# An antibody Fv against a Roseobacter ABM domain protein

The target is an ABM domain-containing protein from Roseobacter.

Target sequence: MGVSEPVAEVVTFRLATGVAPEEFLKAANGIAPFLRASGAVISRTLSVDADGLWTDHITWTSMSAAKTAAQELMQRPEAMPMLKAIEEGSATMRHAPIMLTMD

Starting antibody Fv: VH: EVKLEESGGGLVQPGGSMKLSCVASGFTGLYDEINWVRQSPEKGLEWVAEIEIFLNNPVTYYAESVKGRFTISSDKSKRSVYLQMNNLRAEDTGIYFCSLSNIETNYWGQGTLVTVSS VL: QAVVTQESALTTSPGETVTLTCRSSTGAVSLGNDANWVQEKPDHLFTGLIGGGNKRQPGVPARFSGSLIGDKAALTITGAQTDDEAIYFCALWYNFHTVFGGGTKLTVL

The two are predicted to dock like this:
């Protein structure tokens, strides 16, 4: 098992009052050019459960790429619609090395 | 300009408690990584604890040597991070630094001396 | 526990390129170890240089760069200056804990 493992970045959150899912999806897709430009995103999935809890799951090639992108994204104008759409106090982010992937 | 100021160090007996403070003007609450690191002649630099703040929600991590004895916390309204140290031991002696890393800065404070001695 | 090993001392001259290395006892250093480099100048003045593995931090001169070389993390100073004389620490991440190396004393003569 090598120490250079892909990293999961998992953000969970709720939408601010009055934000429609369709509106949020547009905002979330607005950061796609930034993510693609990093060259380090393996995959991204965005989901929501029956209770309205959203999960944005990004797989990165490395921990350094994930953390660098997270720091930089917080200042990017294309991220502002997405960040404003998130209910204050509801968001958590975790990074974890991926230990198993299955096709 | 970002400034970090540690305080609260001093002399304490083994088994005692002490609370360190770090005032950090660059603390945003968006995505901040704040660490306590200590320096001693015997062990050099040693990471102690981290508080990672994402959209005002904290997650904490601890070195095994301090887990269960030390607690890192924050107060955004005071732009401050704290290290509560309980059940102190002689090996906890050192200069304690806080450091702040975010998109705008990676600064360290000047340190505060903690001496654990009978 | 992992041990992080650095050269104890290196000497260079103004204008020269010097490379400091950082080795992990657990094996080859990878991007997953999130190597960080920190400079210490007299009276415990610490400055972060490289974070997020290879990202130069704000305000750090362009002559500082981080990389992976062979099985080690590396800090390269291209065109060393006399005020680069300092102690340089690397720190490696190991699944939610961080280990510092012993530091490299760089002398610029």
């Amino acid at each position: 098992m090598g120490v250079s493992e892909p990293v999961a970045e998992v953000v969970t959150f709720r939408l601010a009052t009055g934000v429609a899912p369709e509106e949020f999806l547009k905002a979330a897709n607005g950061i796609a050019p930034f993510l693609r430009a990093s060259g380090a995103v393996i995959s991204r999935t965005l989901s929501v459960d029956a209770d309205g809890l959203w999960t944005d799951h990004i797989t990165w090639t490395s921990m350094s790429a994930a953390k660098t992108a997270a720091q930089e994204l917080m200042q990017r104008p294309e991220a502002m619609p997405m960040l404003k759409a998130i209910e204050e106090g509801s968001a958590t982010m975790r990074h974890a090395p991926i230990m198993l992937t299955m096709d | 300009e970002v400034k970090l100021e540690e305080s609260g160090g001093g002399l304490v007996q083994p088994g005692g408690s002490m609370k360190l403070s770090c005032v950090a003007s660059g603390f945003t609450g968006l995505y901040d990584e704040i660490n306590w690191v200590r320096q001693s002649p015997e062990k050099g630099l040693e990471w102690v604890a981290e508080i990672e703040i994402f959209l005002n929600n904290p997650v904490t991590y601890y070195a095994e040597s301090v887990k269960g004895r030390f607690t890192i916390s924050s107060d955004k309204s005071k732009r401050s991070v704290y290290l509560q140290m309980n059940n102190l031991r002689a090996e906890d002696t050192g200069i304690y630094f806080c450091s702040l890393s975010n998109i705008e800065t990676n600064y360290w404070g000047q340190g505060t001396l903690v001496t654990v001695s009978s | 526990q992992a041990v992080v090993t650095q050269e104890s001392a290196l000497t260079t001259s103004p204008g020269e390129t010097v490379t400091l290395t950082c080795r992990s006892s657990t094996g080859a250093v990878s991007l997953g170890n999130d190597a960080n480099w920190v400079q210490e100048k007299p009276d415990h003045l610490f400055t972060g240089l490289i974070g997020g593995g290879n990202k130069r931090q704000p305000g750090v001169p362009a002559r500082f760069s981080g990389s992976l070389i062979g099985d080690k993390a590396a800090l390269t100073i291209t065109g060393a200056q006399t005020d680069d004389e300092a102690i340089y620490f690397c720190a490696l991440w190991y699944n939610f804990h961080t280990v510092f190396g012993g530091g490299t004393k760089l002398t610029v003569l």

All structures and binding changes here are computed, and none is measured. Numbering runs sequentially along each chain, and residues without a heavy-chain or light-chain label belong to the target.

In the starting design, heavy-chain Tyr31 lies against the target's Ala70, Gln71 and Met93, and heavy-chain Glu33 forms a salt bridge with helical Lys67. Heavy-chain Phe54 and Leu55 cover a largely hydrophobic patch including Val11, Met74, Leu83 and Ala91. The light chain reaches Val3, Met63 and Pro97.

## 1. Light-chain Ser30 to Met

The serine rests against the target's Val3. Predicted binding after the mutation is on par with that of the starting design, which is retained. Methionine lies against Glu5 instead, apparently trading one peripheral contact for another.

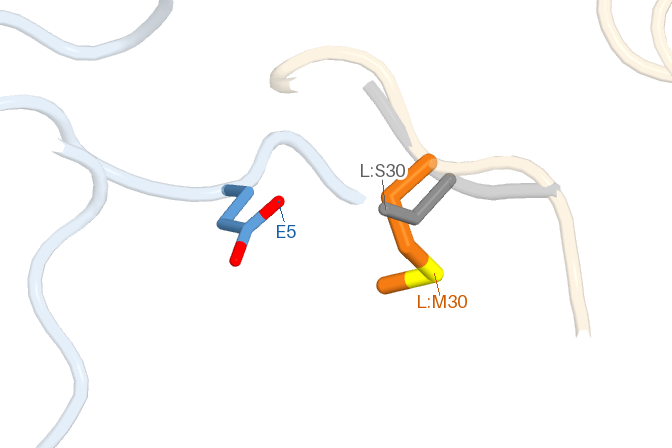
Light-chain Ser30 to Met near Glu5, with the old binder overlaid on the new pose, the old side chain gray, the new orange and target residues blue. The close-ups each come from a single predicted structure, whose polar contacts are dashed; the text counts only contacts that most of the models share.

## 2. Heavy-chain Asn57 to Val and Glu104 to Lys

The asparagine hydrogen-bonds to the target backbone at Gly89 and Ala91, while the glutamate has no lasting contact. These mutations are expected to strengthen the complex, and both are kept. Valine touches Gly89 without those hydrogen bonds, and lysine grazes Thr68. A positive charge may suit this helix, which carries Glu72, but neither mutation is tested alone.

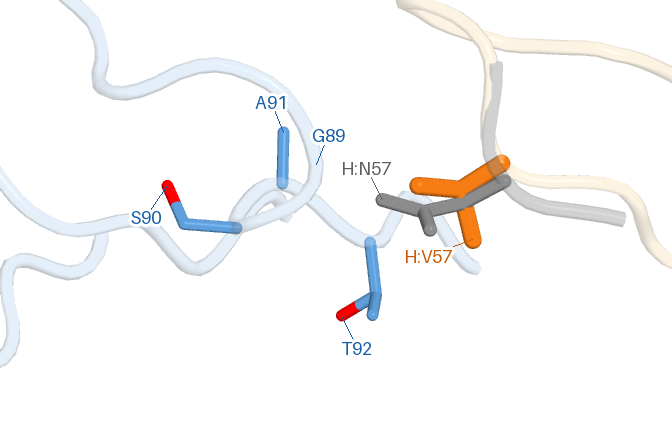
Heavy-chain Asn57 to Val, beside target residues Gly89 to Thr92.

## 3. Heavy-chain Glu33 to Asp and Asn102 to Phe

The glutamate pairs with Lys67, and the asparagine only brushes Gln71. Together the mutations raise predicted affinity, and both carry forward. Aspartate preserves the salt bridge on a shorter side chain, while phenylalanine settles against Gln75. Either a less flexible ion pair or the added packing could be responsible.

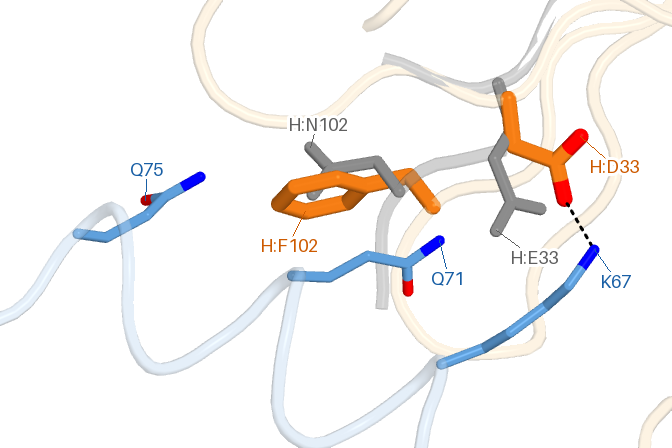
Heavy-chain Glu33 to Asp and Asn102 to Phe, with Lys67, Gln71 and Gln75.

## 4. Heavy-chain Asp33 to Asn and Phe102 to Gly

These positions supply the Lys67 salt bridge and the Gln75 contact. Predicted binding is far worse than that of the best design so far. Both replacements merely skim Gln71, so the cost plausibly reflects losing a charge and a ring together.

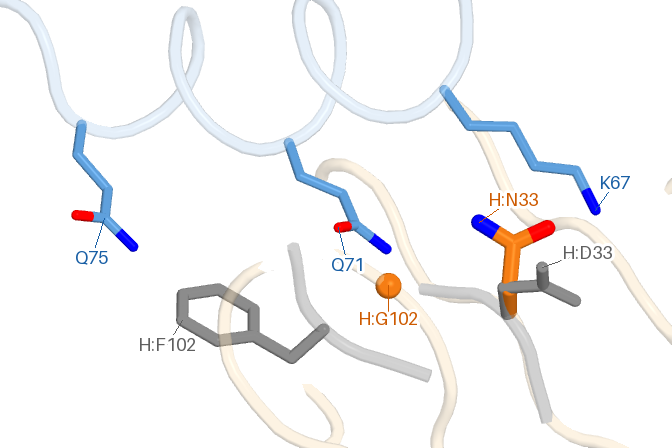
Heavy-chain Asp33 to Asn and Phe102 to Gly, with Lys67, Gln71 and Gln75.

## 5. Heavy-chain Tyr31 to Trp

The tyrosine nestles against Ala70, Gln71 and Met93. Tryptophan is expected to weaken the complex greatly and is not kept. The variant cannot be placed reliably, so its contacts are unknown. The larger ring may not fit between the target's helix and strand.

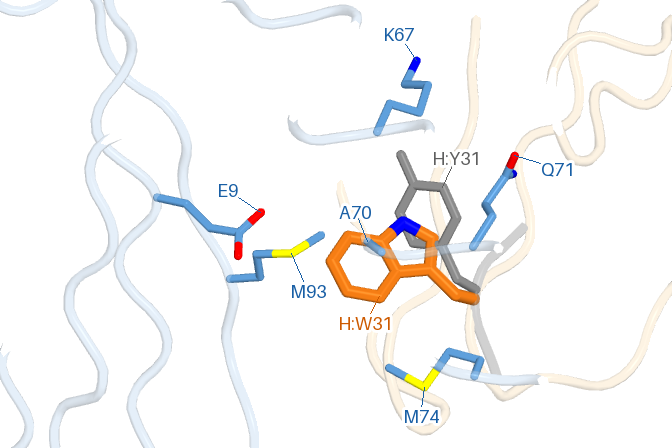
Heavy-chain Tyr31 to Trp, with target residues including Ala70, Gln71 and Met93.

## 6. Light-chain Trp93 to Leu

The tryptophan leans on Met63. This mutation raises predicted affinity and is carried forward. Leucine meets Ser64, while light-chain Asn95 leaves Pro97 to touch Met63 and hydrogen-bond to its backbone. The smaller side chain probably lets the loop settle closer to the helix.

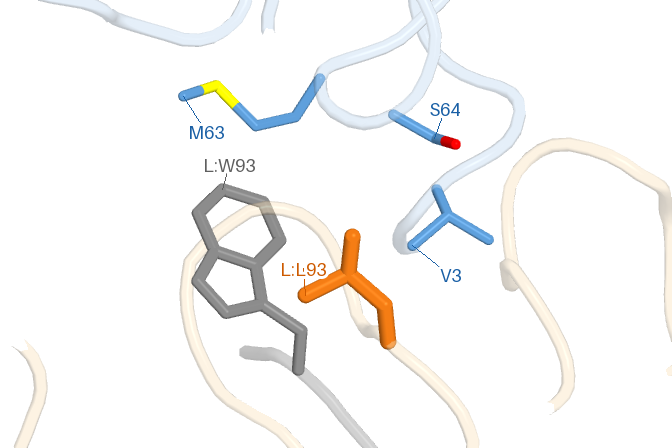
Light-chain Trp93 to Leu, with Val3, Met63 and Ser64.

## 7. Light-chain Asp34 to Asn and Tyr94 to Asp

The aspartate sits against Ser64, and the tyrosine makes no consistent contact. Modelled binding is worse than that of the best design so far. The new asparagine hardly reaches Ser64, the new aspartate finds no partner, and light-chain Asn95 loses Met63. A looser hold on this helix may explain the decline.

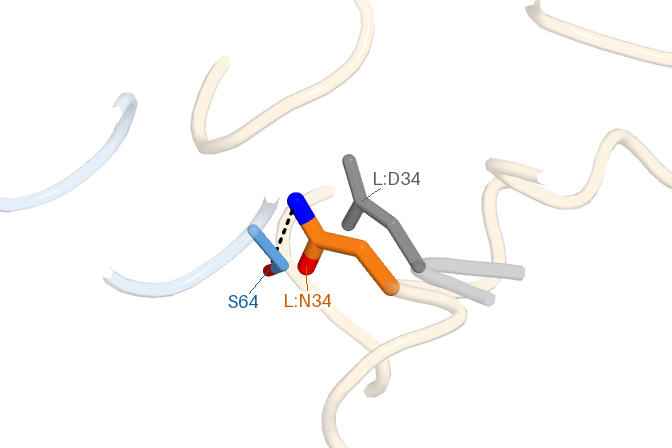
Light-chain Asp34 to Asn, beside Ser64.

## 8. Light-chain Gly32 to Arg and Phe96 to Asn

The glycine grazes Ser62 and Ser64, while the phenylalanine contacts Val7, Met63, His95, Ala96 and Pro97. The pair is expected to weaken the complex and is dropped. Arginine gains a salt bridge with Glu5, but asparagine abandons the ring's contacts, and light-chain Asn95 loses Met63. An exposed ion pair seems poor compensation for that packing.

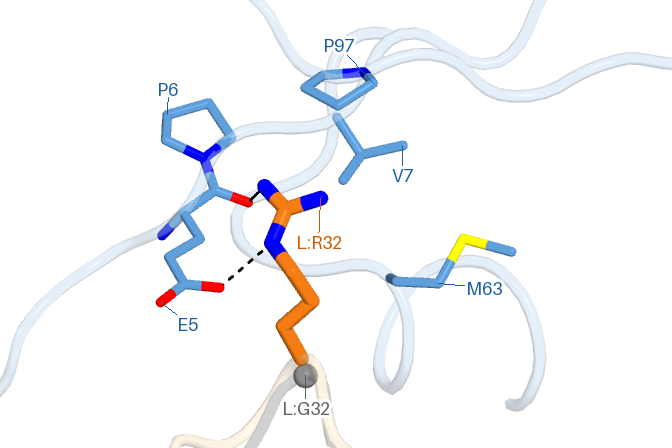
Light-chain Gly32 to Arg near Glu5, Pro6 and Val7, with the old binder overlaid on the new pose.

## 9. Heavy-chain Tyr31 to Asn and Ser101 to Gly

The tyrosine contacts Ala70, Gln71 and Met93, and the serine makes a backbone hydrogen bond with Gln71. These mutations sharply lower predicted affinity and are discarded. Asparagine touches Met74 instead, and glycine disengages. Both positions let go of Gln71, so either could contribute.

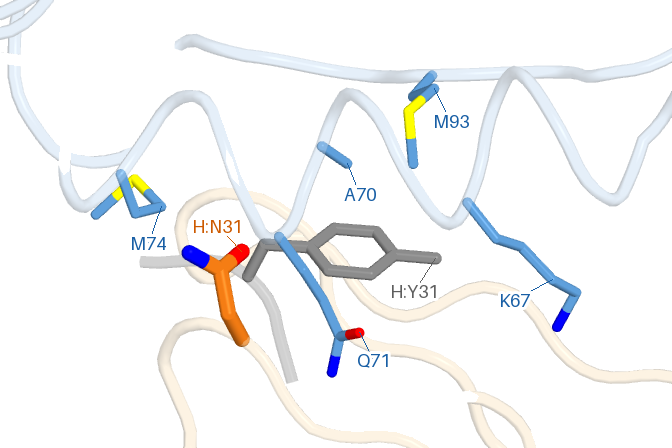
Heavy-chain Tyr31 to Asn, with Ala70, Gln71, Met74 and Met93.

## 10. Heavy-chain Phe54 to Gly and light-chain Phe96 to Leu

The heavy-chain ring covers Val11, Met74, Ala91 and Met93, and the light-chain ring covers the patch around Met63 and Pro97. Predicted binding is far worse than that of the best design so far. No dependable pose emerges. Lost hydrophobic packing is a likely cause, though its division between the sites is unknown.

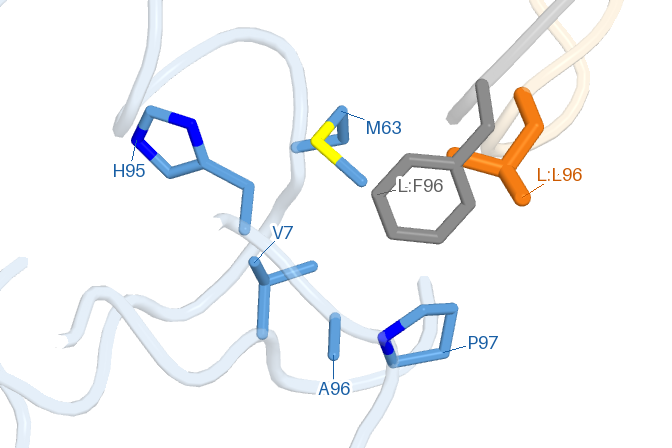
Light-chain Phe96 to Leu, with Val7, Met63 and His95 to Pro97.

## 11. Heavy-chain Tyr31 to Leu and Asp33 to Tyr

The original tyrosine lies against Ala70, Gln71 and Met93, and the aspartate pairs with Lys67. The mutations are expected to weaken the complex greatly and are not kept. Leucine makes no lasting contact. The new tyrosine touches and hydrogen-bonds to Lys67, but a neutral group probably cannot replace the ion pair.

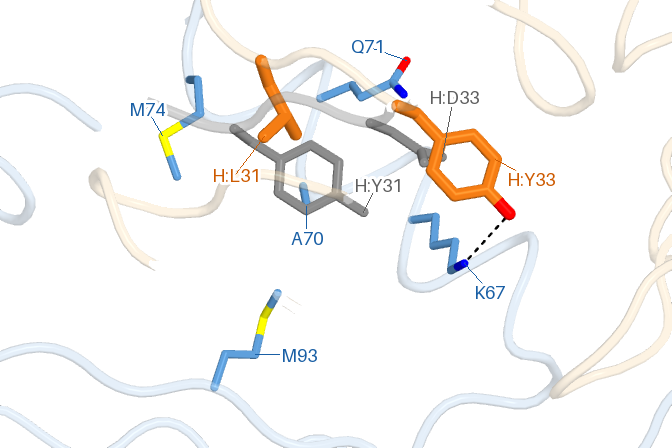
Heavy-chain Tyr31 to Leu and Asp33 to Tyr, with Lys67, Ala70, Gln71 and Met93.

## 12. Heavy-chain Ser101 to Gly and light-chain Gly27 to Leu

The serine has its backbone hydrogen bond with Gln71, while the light-chain glycine has no regular partner. The pair lowers predicted affinity and is set aside. The hydrogen bond disappears, and leucine only brushes Val3 and Ser4. Glycine may make the heavy-chain loop too flexible, although that mutation is not isolated.

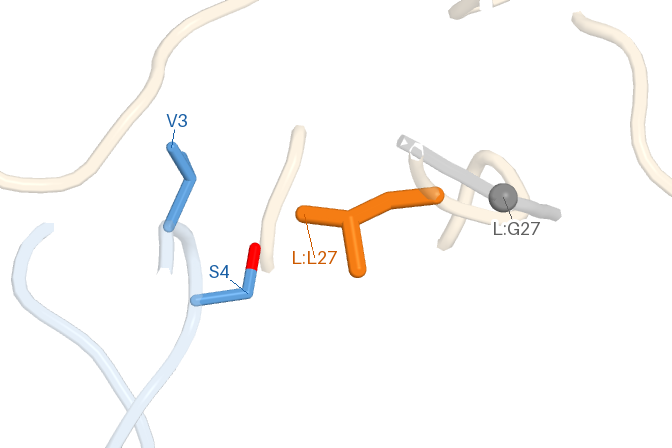
Light-chain Gly27 to Leu near Val3 and Ser4, with the old binder overlaid on the new pose.

## 13. Heavy-chain Val57 to Asn and light-chain Asn33 to His

The valine now only skims Gly89 and Ala91, and the light-chain asparagine grazes Val3. Predicted binding is better than that of the best design so far, and both mutations are kept. The restored heavy-chain asparagine again hydrogen-bonds to the Gly89 and Ala91 backbone, and histidine rests against Val3. Heavy-chain Glu52 gains a hydrogen bond to His95, although light-chain Asn95 loses Met63. Both mutations plausibly help.

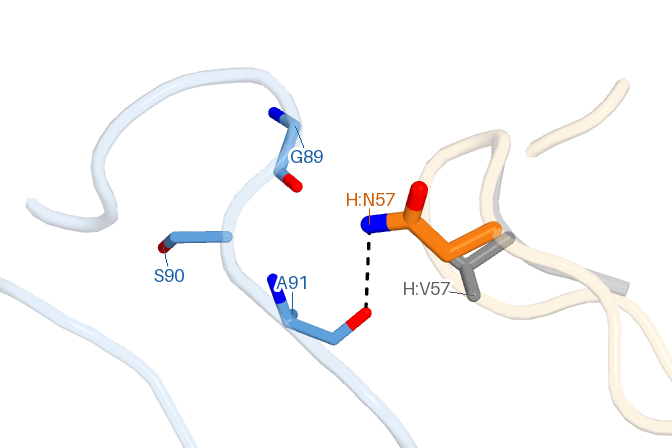
Heavy-chain Val57 to Asn, with Gly89, Ser90 and Ala91.

## 14. Heavy-chain Asp33 to Asn

The aspartate forms the salt bridge with Lys67. This mutation is expected to weaken the complex and is not kept. Asparagine hydrogen-bonds to Gln71 instead, and heavy-chain Glu52 loses His95. Because the two side chains are nearly the same size, the result points to the charge itself.

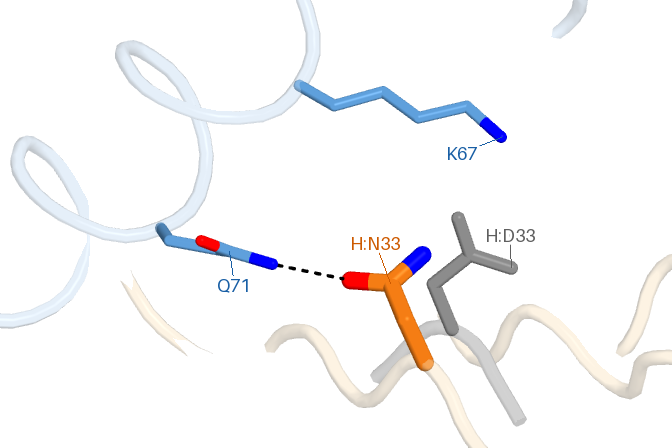
Heavy-chain Asp33 to Asn, with Lys67 and Gln71.

## 15. Heavy-chain Asn57 to Leu and light-chain Asn95 to Lys

Both asparagines hydrogen-bond to target backbone, the first at Gly89 and Ala91, the second at Gly2 and Ser4. The mutations sharply lower predicted affinity and are discarded. Leucine touches Gly89, while lysine pairs with Glu5 and lies along Pro97 and Met99. These contacts apparently cannot offset the lost hydrogen bonds.

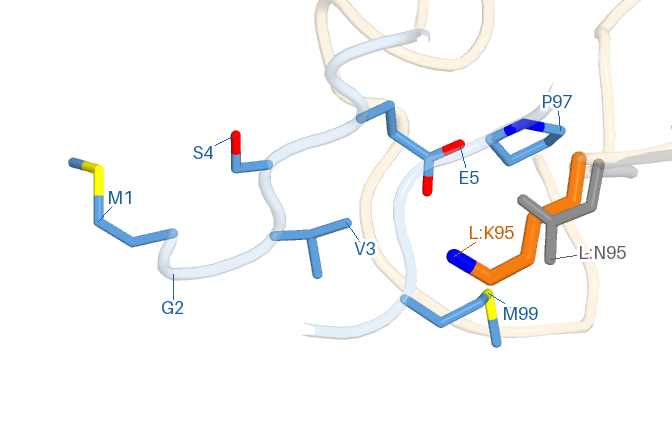
Light-chain Asn95 to Lys, with target residues including Glu5, Pro97 and Met99.

## 16. Heavy-chain Asn57 to His and Ile103 to Pro

The asparagine holds the Gly89 and Ala91 backbone, and the isoleucine leans on Lys67. Modelled binding is on par with that of the best design so far, which is retained. Histidine moves to Thr92, and proline makes no lasting contact. The contacts do not explain why these losses are tolerated.

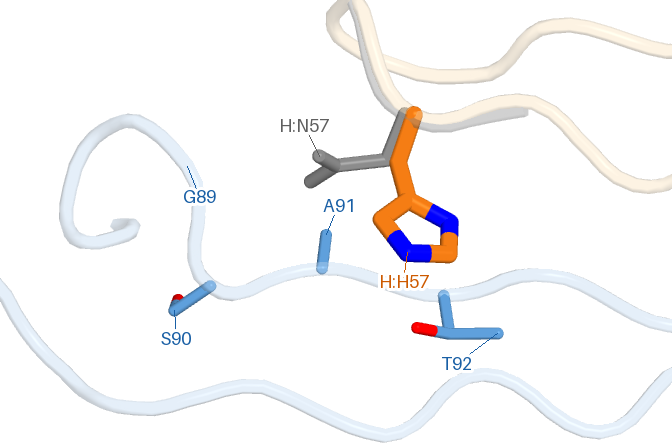
Heavy-chain Asn57 to His, beside target residues Gly89 to Thr92.

## 17. Light-chain Asn95 to Trp

The asparagine hydrogen-bonds to the Gly2 and Ser4 backbone and touches Pro97. Tryptophan is expected to weaken the complex and is dropped. It spreads over Met1 to Ser4, Pro97 and Met99, keeping the Gly2 hydrogen bond but not the one to Ser4. A precise polar fit seems to matter more here than coverage.

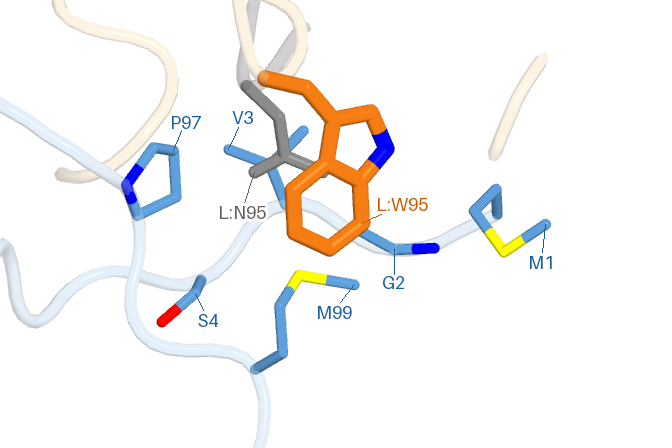
Light-chain Asn95 to Trp, with Met1 to Ser4, Pro97 and Met99.

## 18. Heavy-chain Asp33 to Trp and light-chain Asn95 to Asp

The aspartate pairs with Lys67, and the asparagine engages Gly2, Ser4 and Pro97. The mutations sharply lower predicted affinity and are not kept. Tryptophan lies against Lys67 without balancing its charge. The new aspartate touches Val3 but loses the backbone hydrogen bonds, perhaps because its side chain lacks a donor.

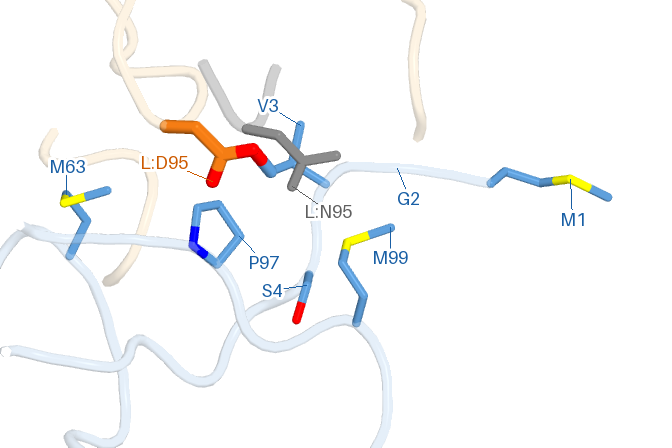
Light-chain Asn95 to Asp, with target residues including Gly2, Val3 and Ser4.

## What the target wants from a binder

Design 13 is the best overall, with a confidently modelled interface and predicted binding far better than at the start. It differs from the starting design by heavy-chain Asp33, Phe102 and Lys104 and light-chain His33 and Leu93.

Final sequence: VH: EVKLEESGGGLVQPGGSMKLSCVASGFTGLYDDINWVRQSPEKGLEWVAEIEIFLNNPVTYYAESVKGRFTISSDKSKRSVYLQMNNLRAEDTGIYFCSLSFIKTNYWGQGTLVTVSS VL: QAVVTQESALTTSPGETVTLTCRSSTGAVSLGHDANWVQEKPDHLFTGLIGGGNKRQPGVPARFSGSLIGDKAALTITGAQTDDEAIYFCALLYNFHTVFGGGTKLTVL

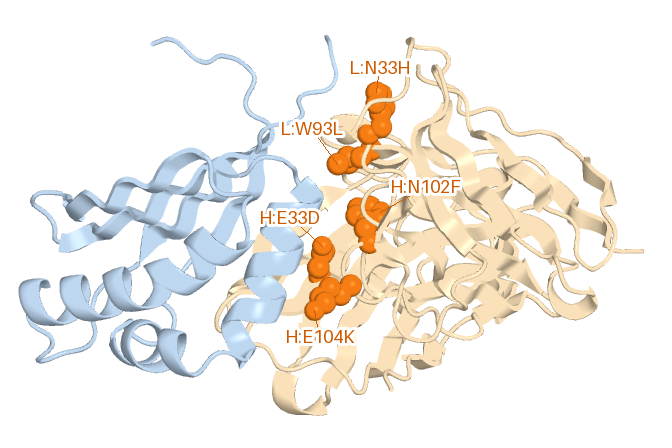
The final complex, with the target pale blue, the binder pale orange and side chains that differ from the start as orange spheres.

The predictions favor complementary charges along the target's helix. Lys67 pairs with heavy-chain Asp33 and Glu50, and Glu72 with heavy-chain Lys104. They also favor tyrosine at heavy-chain 31, against Ala70, Gln71 and Met93, and the more compact leucine at light-chain 93, beside Met63. Phenylalanines at heavy-chain 54 and light-chain 96 suit the hydrophobic patches, though they were changed only in paired mutations.

Exposed target backbone appears to suit asparagine, particularly at light-chain 95. Heavy-chain 57 is more tolerant, since designs with valine or histidine there also fare well.

The predictions argue against neutralizing heavy-chain 33, placing tryptophan at heavy-chain 31 or light-chain 95, and giving up aromatic packing or backbone hydrogen bonds for a salt bridge with Glu5.